A tryptophan in a surface loop is the landmark of this site on an NlpC/P60 domain-containing protein from Sphaerochaeta. Its broad indole ring offers a platform for the nonpolar side chains of a helical, 89-residue minibinder. All structures and binding effects described here come from calculation, not experiment.

Target sequence: MKIPALFLLIASLLFSSCYFDHRIPVSKEVREEAYEISFKYIGMPYEWGGESHYSDATGGVDCSGLVIGIYGEAVKKFSAHLPFEDTTASELAHTYTLPLEKPERGDLIFMGENGVVSHVALCHAVTDDELVFIDAYLVTGEVGIRSYSLDDPKIISFGRMLVLCEK

Starting binder sequence: SRQAELLRGLSAEDLRLLETLADIFFAYHMPEHAQDMIESMAEKFGVEEGEAEEAYYEMMDEIEEAYEAGEGFPERLVEILIKYVKRLR

The two are predicted to dock like this:
């Protein structure tokens, strides 16, 4: 009797709000769609701070802009949306992905120097010896398919994109 | 492509160092990370911190000027990074 009904209702709504923040890892179907969409970007120029638009990427992209463009388009087919409008490789690694021990096709690969995440790529394949991926890479000046040895020290971590379901 | 021309003539070692310097730049380009960038440059290129510090301030000045000029910035950034790879190697 010491707690008024309005206080209990407010507390219930607060828990309901926290509980309704449903970031879920993308399904294999979404990851395969992202993989297919990624090929549209090959040859696109690298742009410092560049973002692609969901329907037509004509101005260029940077590493996180490529991921935003690919996954922004992919999730539309599945009634989901990204939990951000813009992001960085570091934010993707630490906030917007579920950490993985090993990537699958369509998962994200985080790279950098001294454990500092500064680059992101989309996984195309994992072979016995190599990690094959697509990225927007400053040095080549374009979006392309590259690979590193699985034990390359530039590889820091892996993550699965988290999304918000519309329903 | 334009970047293929920028990379033409680089040895495998110079290309590896270019990729390393680019990674260092992306990790630490903000001014509050200047000491981290200087230390990483010194370590990765095997030079004294004083030499890395001189290169850092000169390189960042050139990069800032190229950014403010705007046109062709990603290509100009790669050109600048190549210059400092060759200076420090």

At the outset, binder residues Phe25, Phe26, Tyr67, Phe73 and Leu77 gather around that tryptophan, Trp48. The target also presents a hydrophobic patch at Leu138 and Val139, and a more polar region formed by Glu113, Tyr137 and Lys154. The binder's second helix reaches all three areas.

## Step 1: Positions 7 and 26

Leu7Gln changes a helix 1 residue resting on target Val139, and Phe26Met replaces a helix 2 ring lying against target Trp48 and Leu138. Predicted binding is improved, and this becomes the working design. Gln7 hydrogen-bonds to the Val139 backbone, Met26 keeps the Trp48 contact, and binder Asp23 gains a hydrogen bond to target Tyr137. The new polar bonds may explain the gain, though neither swap is tested alone.

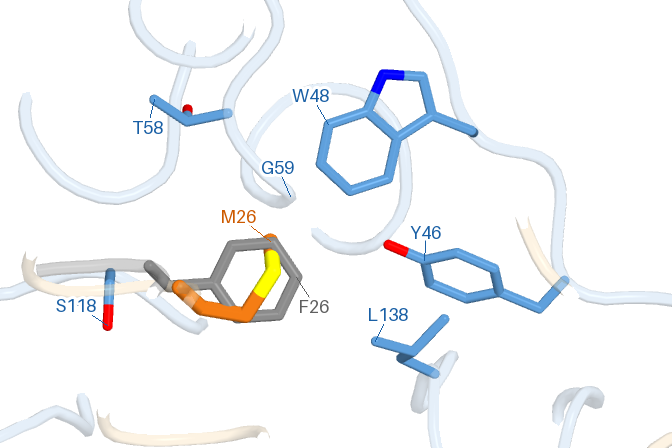
Phe26Met near target Trp48 and Leu138, with the old side chain gray, the new one orange and target residues blue. Here and below, any dashes link polar atoms that lie close in one sampled model; only those that persist from model to model count as bonds in the text.

## Step 2: Positions 27 and 64

Binder Ala27 sits against target Glu113, while Glu64 grazes target Tyr54. Together, Ala27Gln and Glu64Tyr are predicted to diminish binding, and both are dropped. Tyr64 remains peripheral, but Gln27 bonds to the Glu113 backbone and reaches target Val116 and Ser118. Binder Asp23 no longer packs against target Lys154, so fitting in the longer side chain may disturb its neighbors.

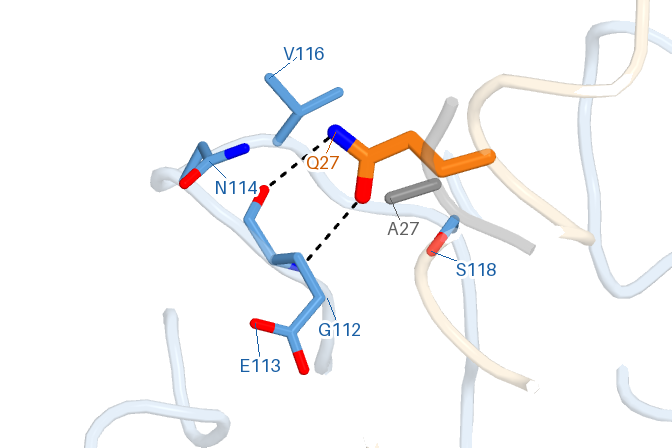
Ala27Gln beside target Glu113, Val116 and Ser118.

## Step 3: Positions 18 and 23

Leu18Lys and Asp23Asn both alter helix 2. Leu18 leans on target Val139, while Asp23 forms a salt bridge with target Lys154 alongside its bond to Tyr137. Predicted binding is sharply reduced, and the working design stands. The variant cannot be placed reliably on the target, so its contacts are unknown. Putting a charge on a hydrophobic patch and removing one from a salt bridge are both plausible costs.

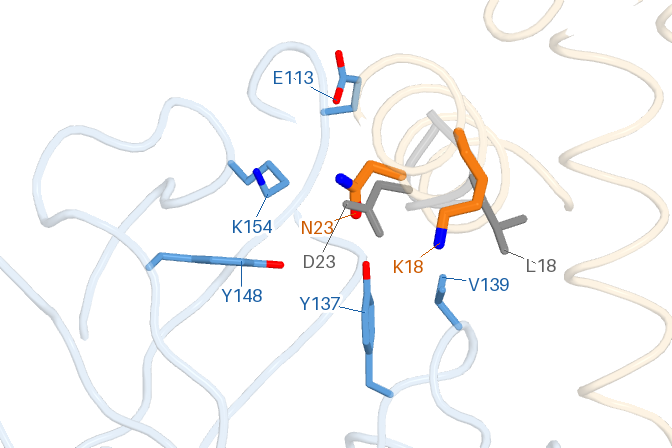
Asp23Asn and Leu18Lys with target Tyr137, Val139 and Lys154.

## Step 4: Positions 27 and 29

Ala27Gln, at the contact with target Glu113, now accompanies His29Tyr, which replaces a ring touching target Tyr54. The pair is predicted to diminish binding and is set aside. Tyr29 keeps the Tyr54 contact and bonds to the backbone of target Ser55. Gln27 behaves as before, and binder Asp23 again loses its packing against target Lys154, which casts suspicion on the shared glutamine.

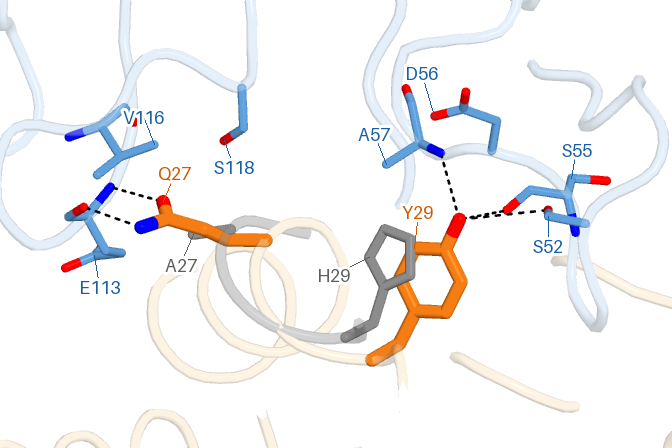
His29Tyr and Ala27Gln with target Ser55, Glu113 and Val116.

## Step 5: Positions 19 and 78

Glu19Lys reverses a charge lying against target Tyr137 and Val139, and Val78Ile enlarges a helix 5 contact with target Leu138. Predicted binding is greatly reduced, so neither is kept. Ile78 still meets Leu138, but Lys19 leaves Tyr137. That lost contact, or an added positive charge in the region of target Lys154, could be responsible.

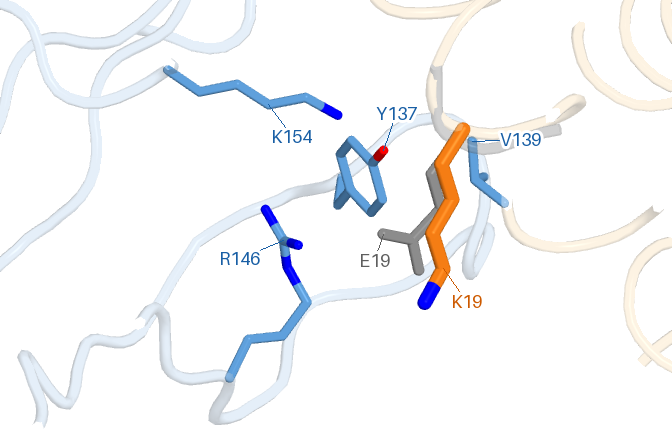
Glu19Lys among target Tyr137, Val139, Arg146 and Lys154.

## Step 6: Positions 3 and 24

Binder Gln3 lies along target Val139, Thr140 and Gly141, and Ile24 rests on target Glu113. With Gln3Trp and Ile24Asn, predicted binding is reduced, and the variant is discarded. Trp3 adds a hydrogen bond to the Val139 backbone, but Asn24 scarcely reaches Glu113, and binder Tyr28 comes away from target Val116. Looser packing along this target loop may outweigh the new bond.

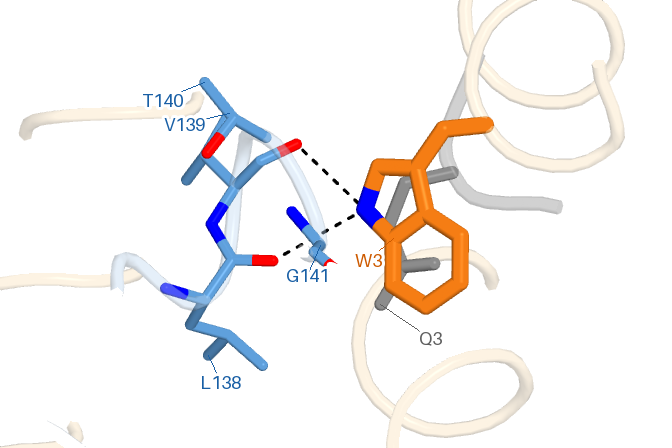
Gln3Trp beside target Val139, Thr140 and Gly141.

## Step 7: Positions 19 and 23

Glu19Phe and Asp23His put rings in place of two acids that contact target Tyr137, the second also pairing with target Lys154. These swaps are predicted to diminish binding severely and are not retained. Phe19 touches only target Val139. His23 nestles against target His119, Tyr137 and Lys154 without the salt bridge or hydrogen bond, suggesting that packing is a poor substitute for the carboxylate.

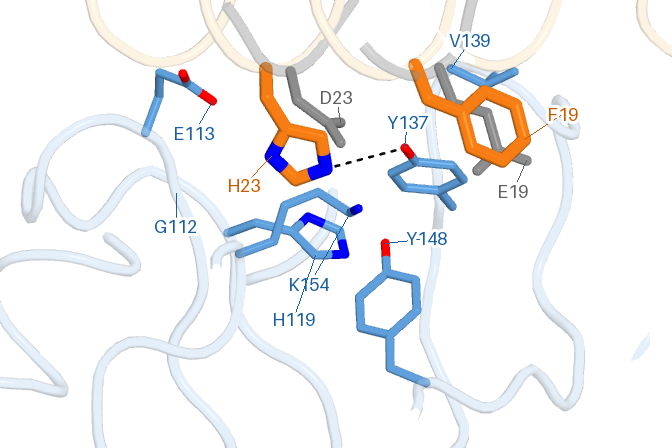
Asp23His and Glu19Phe with target His119, Tyr137, Val139 and Lys154.

## Step 8: Positions 7 and 23

Gln7Trp replaces the glutamine bonded to the backbone of target Val139, and Asp23Met replaces the partner of target Tyr137 and Lys154. Predicted binding is reduced, leaving the working design as it was. Trp7 preserves the backbone bond, while Met23 lies against target Met111, Gly112 and Lys154. Binder Glu19 takes over the bond to Tyr137, but the missing Lys154 salt bridge is again a likely cost.

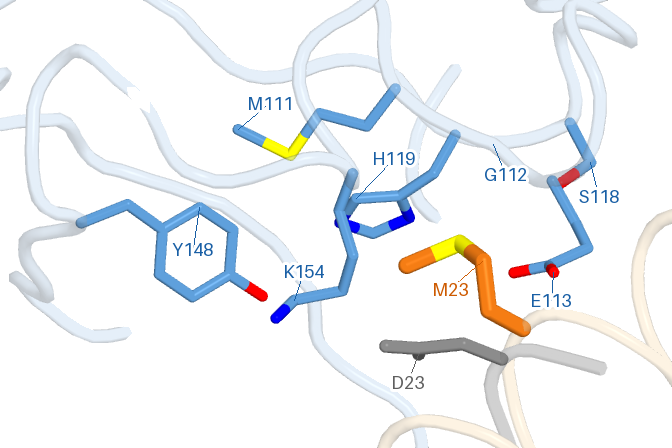
Asp23Met near target Met111, Gly112 and Lys154.

## Step 9: Positions 22 and 44

Ala22Ile and Lys44Arg enlarge two residues with only glancing contacts, Ala22 with target Leu138 and Val139, and Lys44 with target Glu113. The result is a large reduction in predicted binding, and both are dropped. Ile22 now packs against the hydrophobic patch and Arg44 forms a salt bridge with Glu113, yet binder Asp23 loses its bond to target Tyr137. The added bulk may shift helix 2 out of position.

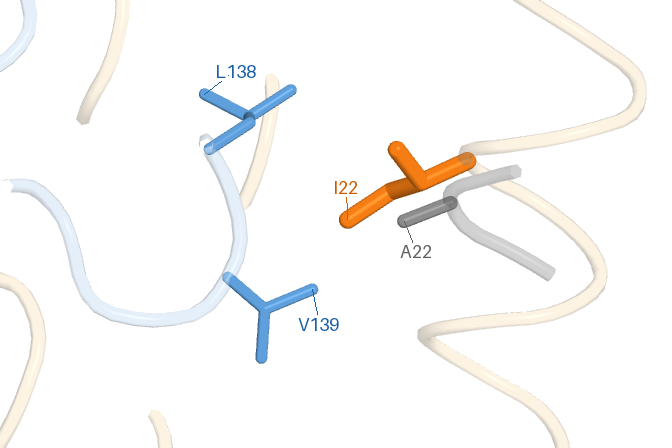
Ala22Ile facing target Leu138 and Val139.

## Step 10: Positions 64 and 74

Binder Glu64 skims target Tyr54, and Pro74 sits on target Tyr46. Glu64Val with Pro74Met is predicted to diminish binding and is not adopted. Val64 makes no lasting contact, while Met74 spreads across target Tyr46, Glu47 and Trp48. It may crowd its helix 5 neighbors, since Leu77 loses contact with Trp48 and Val78 with target Leu138.

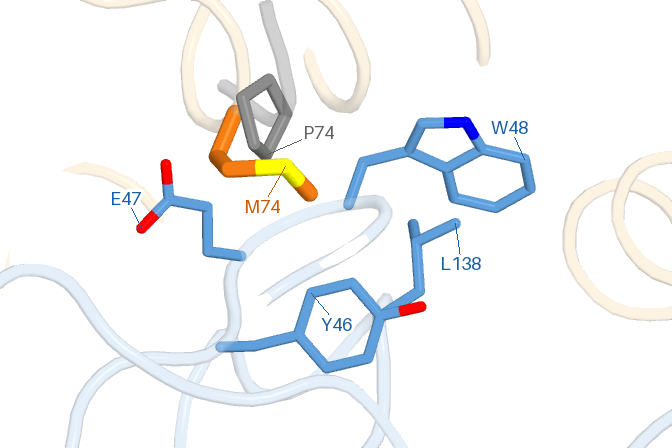
Pro74Met beside target Tyr46, Glu47 and Trp48.

## Step 11: Positions 28 and 78

Tyr28Leu removes a side chain that hydrogen-bonds to target Asn114 and covers Val116, while Val78Phe places a ring at the contact with target Leu138. Predicted binding is much reduced, and the working design stays. Leu28 touches target Glu113 and Val116 but lacks the hydrogen bond. Phe78 extends to target Val139, which binder Leu18 now leaves. Either the lost bond or crowding of the patch could account for the outcome.

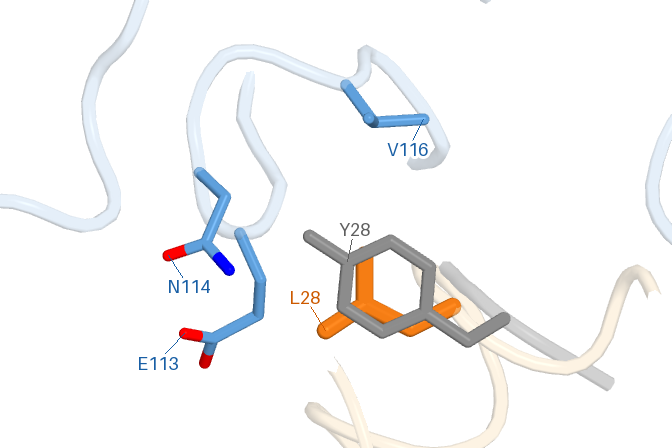
Tyr28Leu with target Glu113, Asn114 and Val116.

## Step 12: Positions 64 and 74 again

Glu64Arg reverses the charge brushing target Tyr54, and Pro74Asp replaces the proline on target Tyr46. Predicted binding is essentially unchanged, so neither is carried forward. Arg64 finds no stable partner. Asp74 meets target Glu47 and bonds to the Trp48 backbone, while binder Leu77 loses its Trp48 contact. The gains and losses may simply cancel.

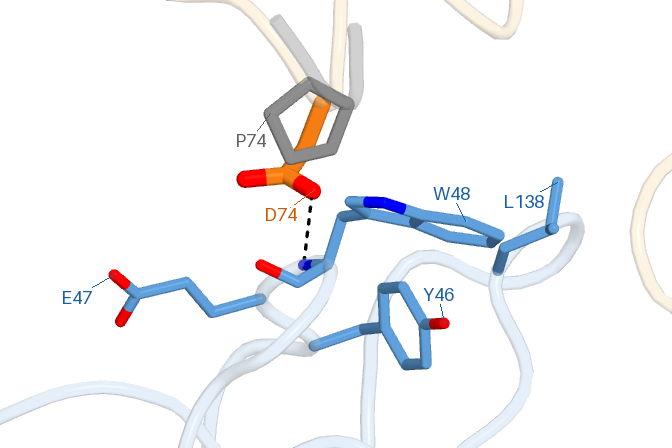
Pro74Asp beside target Tyr46, Glu47 and Trp48.

## Step 13: Positions 7 and 18

Gln7Tyr and Leu18Thr change two partners of target Val139, one bonded to its backbone and one packed against it. They are predicted to diminish binding and are left behind. Tyr7 bonds to the backbones of target Val139 and Thr140, but Thr18 hardly reaches Val139. The shorter, more polar threonine probably covers this patch less well than leucine.

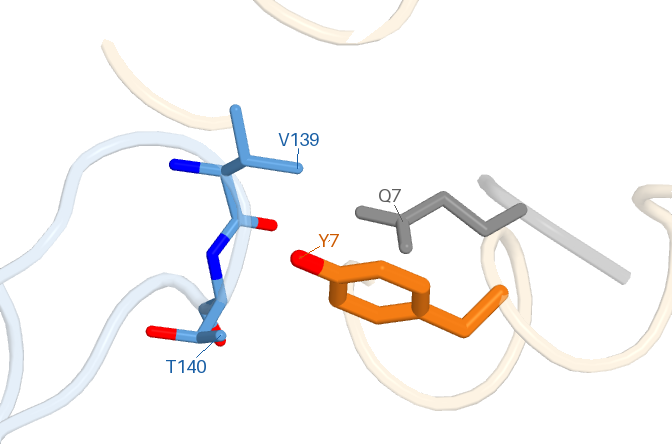
Gln7Tyr next to target Val139 and Thr140.

## Step 14: Positions 14 and 29

Asp14Glu lengthens a residue with no persistent target contact, and His29Tyr again replaces the histidine on target Tyr54. This combination is predicted to boost binding, and both swaps join the working design. Glu14 stays off the interface, while Tyr29 now lies against target Trp48, unlike in step 4. Aromatic packing on the indole is a plausible reason, although a contribution from Glu14 cannot be excluded.

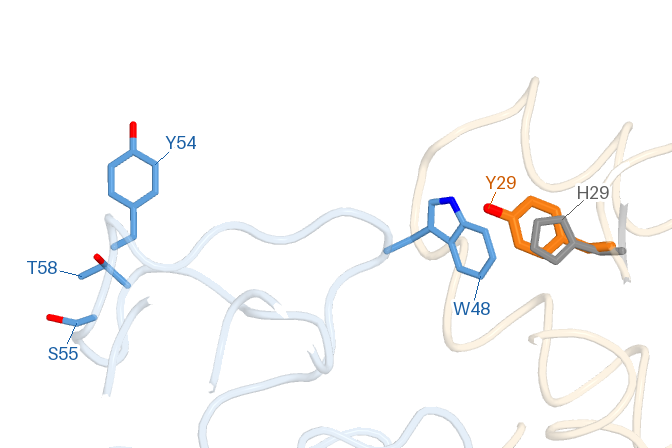
His29Tyr with target Trp48 and Tyr54.

## Step 15: Positions 44 and 73

Binder Lys44 lies at the fringe of target Glu113, and Phe73 presses on target Trp48. After Lys44Phe and Phe73Ala, predicted binding is greatly reduced, and the swaps are discarded. Phe44 only brushes target Glu113 and Asn114, and Ala73 makes no sustained contact. Removing a ring from the cluster around Trp48 seems the likelier cause.

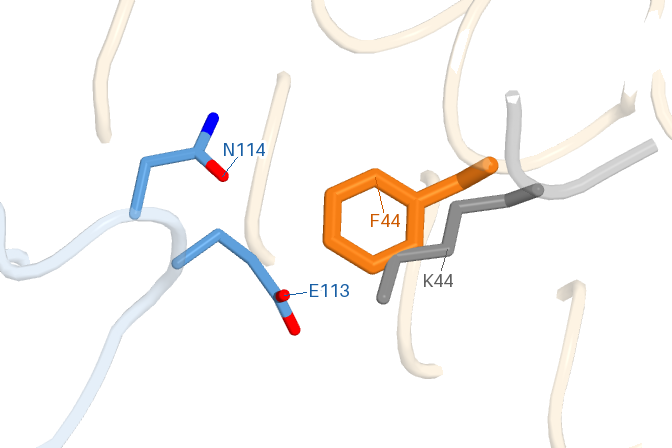
Lys44Phe near target Glu113 and Asn114.

## Step 16: Positions 27 and 37

Ala27Gln, at the contact with target Glu113, is paired with Met37Phe, at a helix 3 position with no regular target partner. The pair is predicted to diminish binding sharply and is not kept. Gln27 bonds to the Glu113 backbone and to target Ser118, but binder Phe73 loses target Trp48. Phe37 remains off the interface and might disturb the binder's own packing. Every variant carrying Gln27 has reduced predicted binding, which suggests that the position suits a small residue.

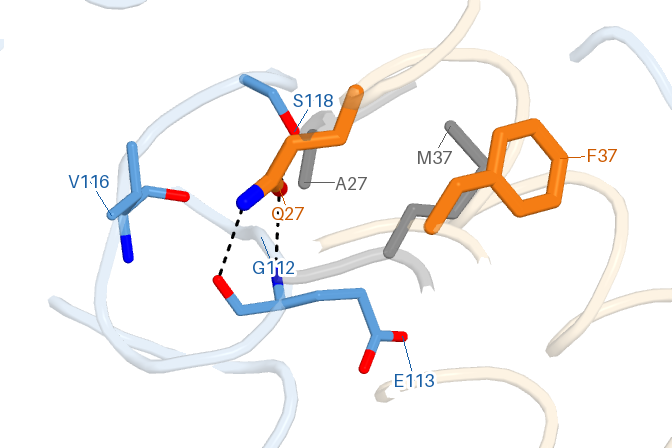
Ala27Gln and Met37Phe with target Glu113, Val116 and Ser118.

## What the target wants

The best design is that of step 14, carrying Leu7Gln, Asp14Glu, Phe26Met and His29Tyr. Its predicted binding is greatly improved over the start, and its interface is modelled with confidence.

Final binder sequence: SRQAELQRGLSAEELRLLETLADIFMAYYMPEHAQDMIESMAEKFGVEEGEAEEAYYEMMDEIEEAYEAGEGFPERLVEILIKYVKRLR

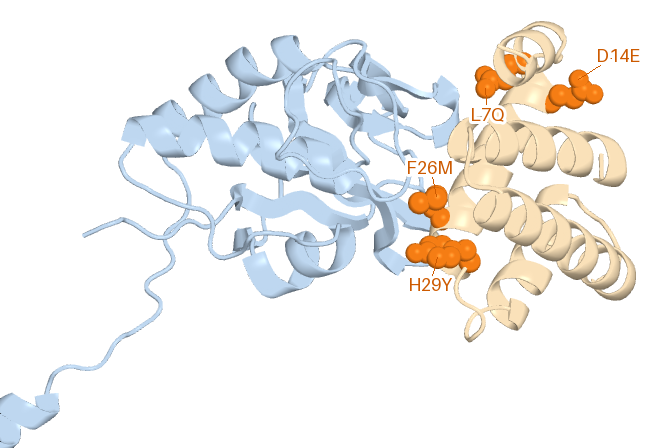
The final complex, with the target pale blue, the binder pale orange and side chains that differ from the start as orange spheres.

The predictions favor aromatic and nonpolar side chains around target Trp48, supplied here by binder Phe25, Met26, Tyr29, Phe73 and Leu77. On target Leu138 and Val139 they favor moderately sized aliphatic residues, binder Leu18, Leu77 and Val78, with Gln7 bonding to the backbone. In the polar region they favor binder Asp23 linking target Tyr137 and Lys154, Glu19 against Tyr137, Ile24 and a small Ala27 against target Glu113, and Tyr28 bonding to target Asn114.

Because the swaps come in pairs, these preferences are inferences. On that basis, the predictions argue against removing the acids at binder positions 19 and 23, making 18 or 24 polar, losing the rings at 28 or 73, and adding bulk at 22, 27 or 78. Extra contacts often accompany weaker predicted binding when established ones are lost, so a new side chain is best judged by what its neighbors keep as well as by what it gains.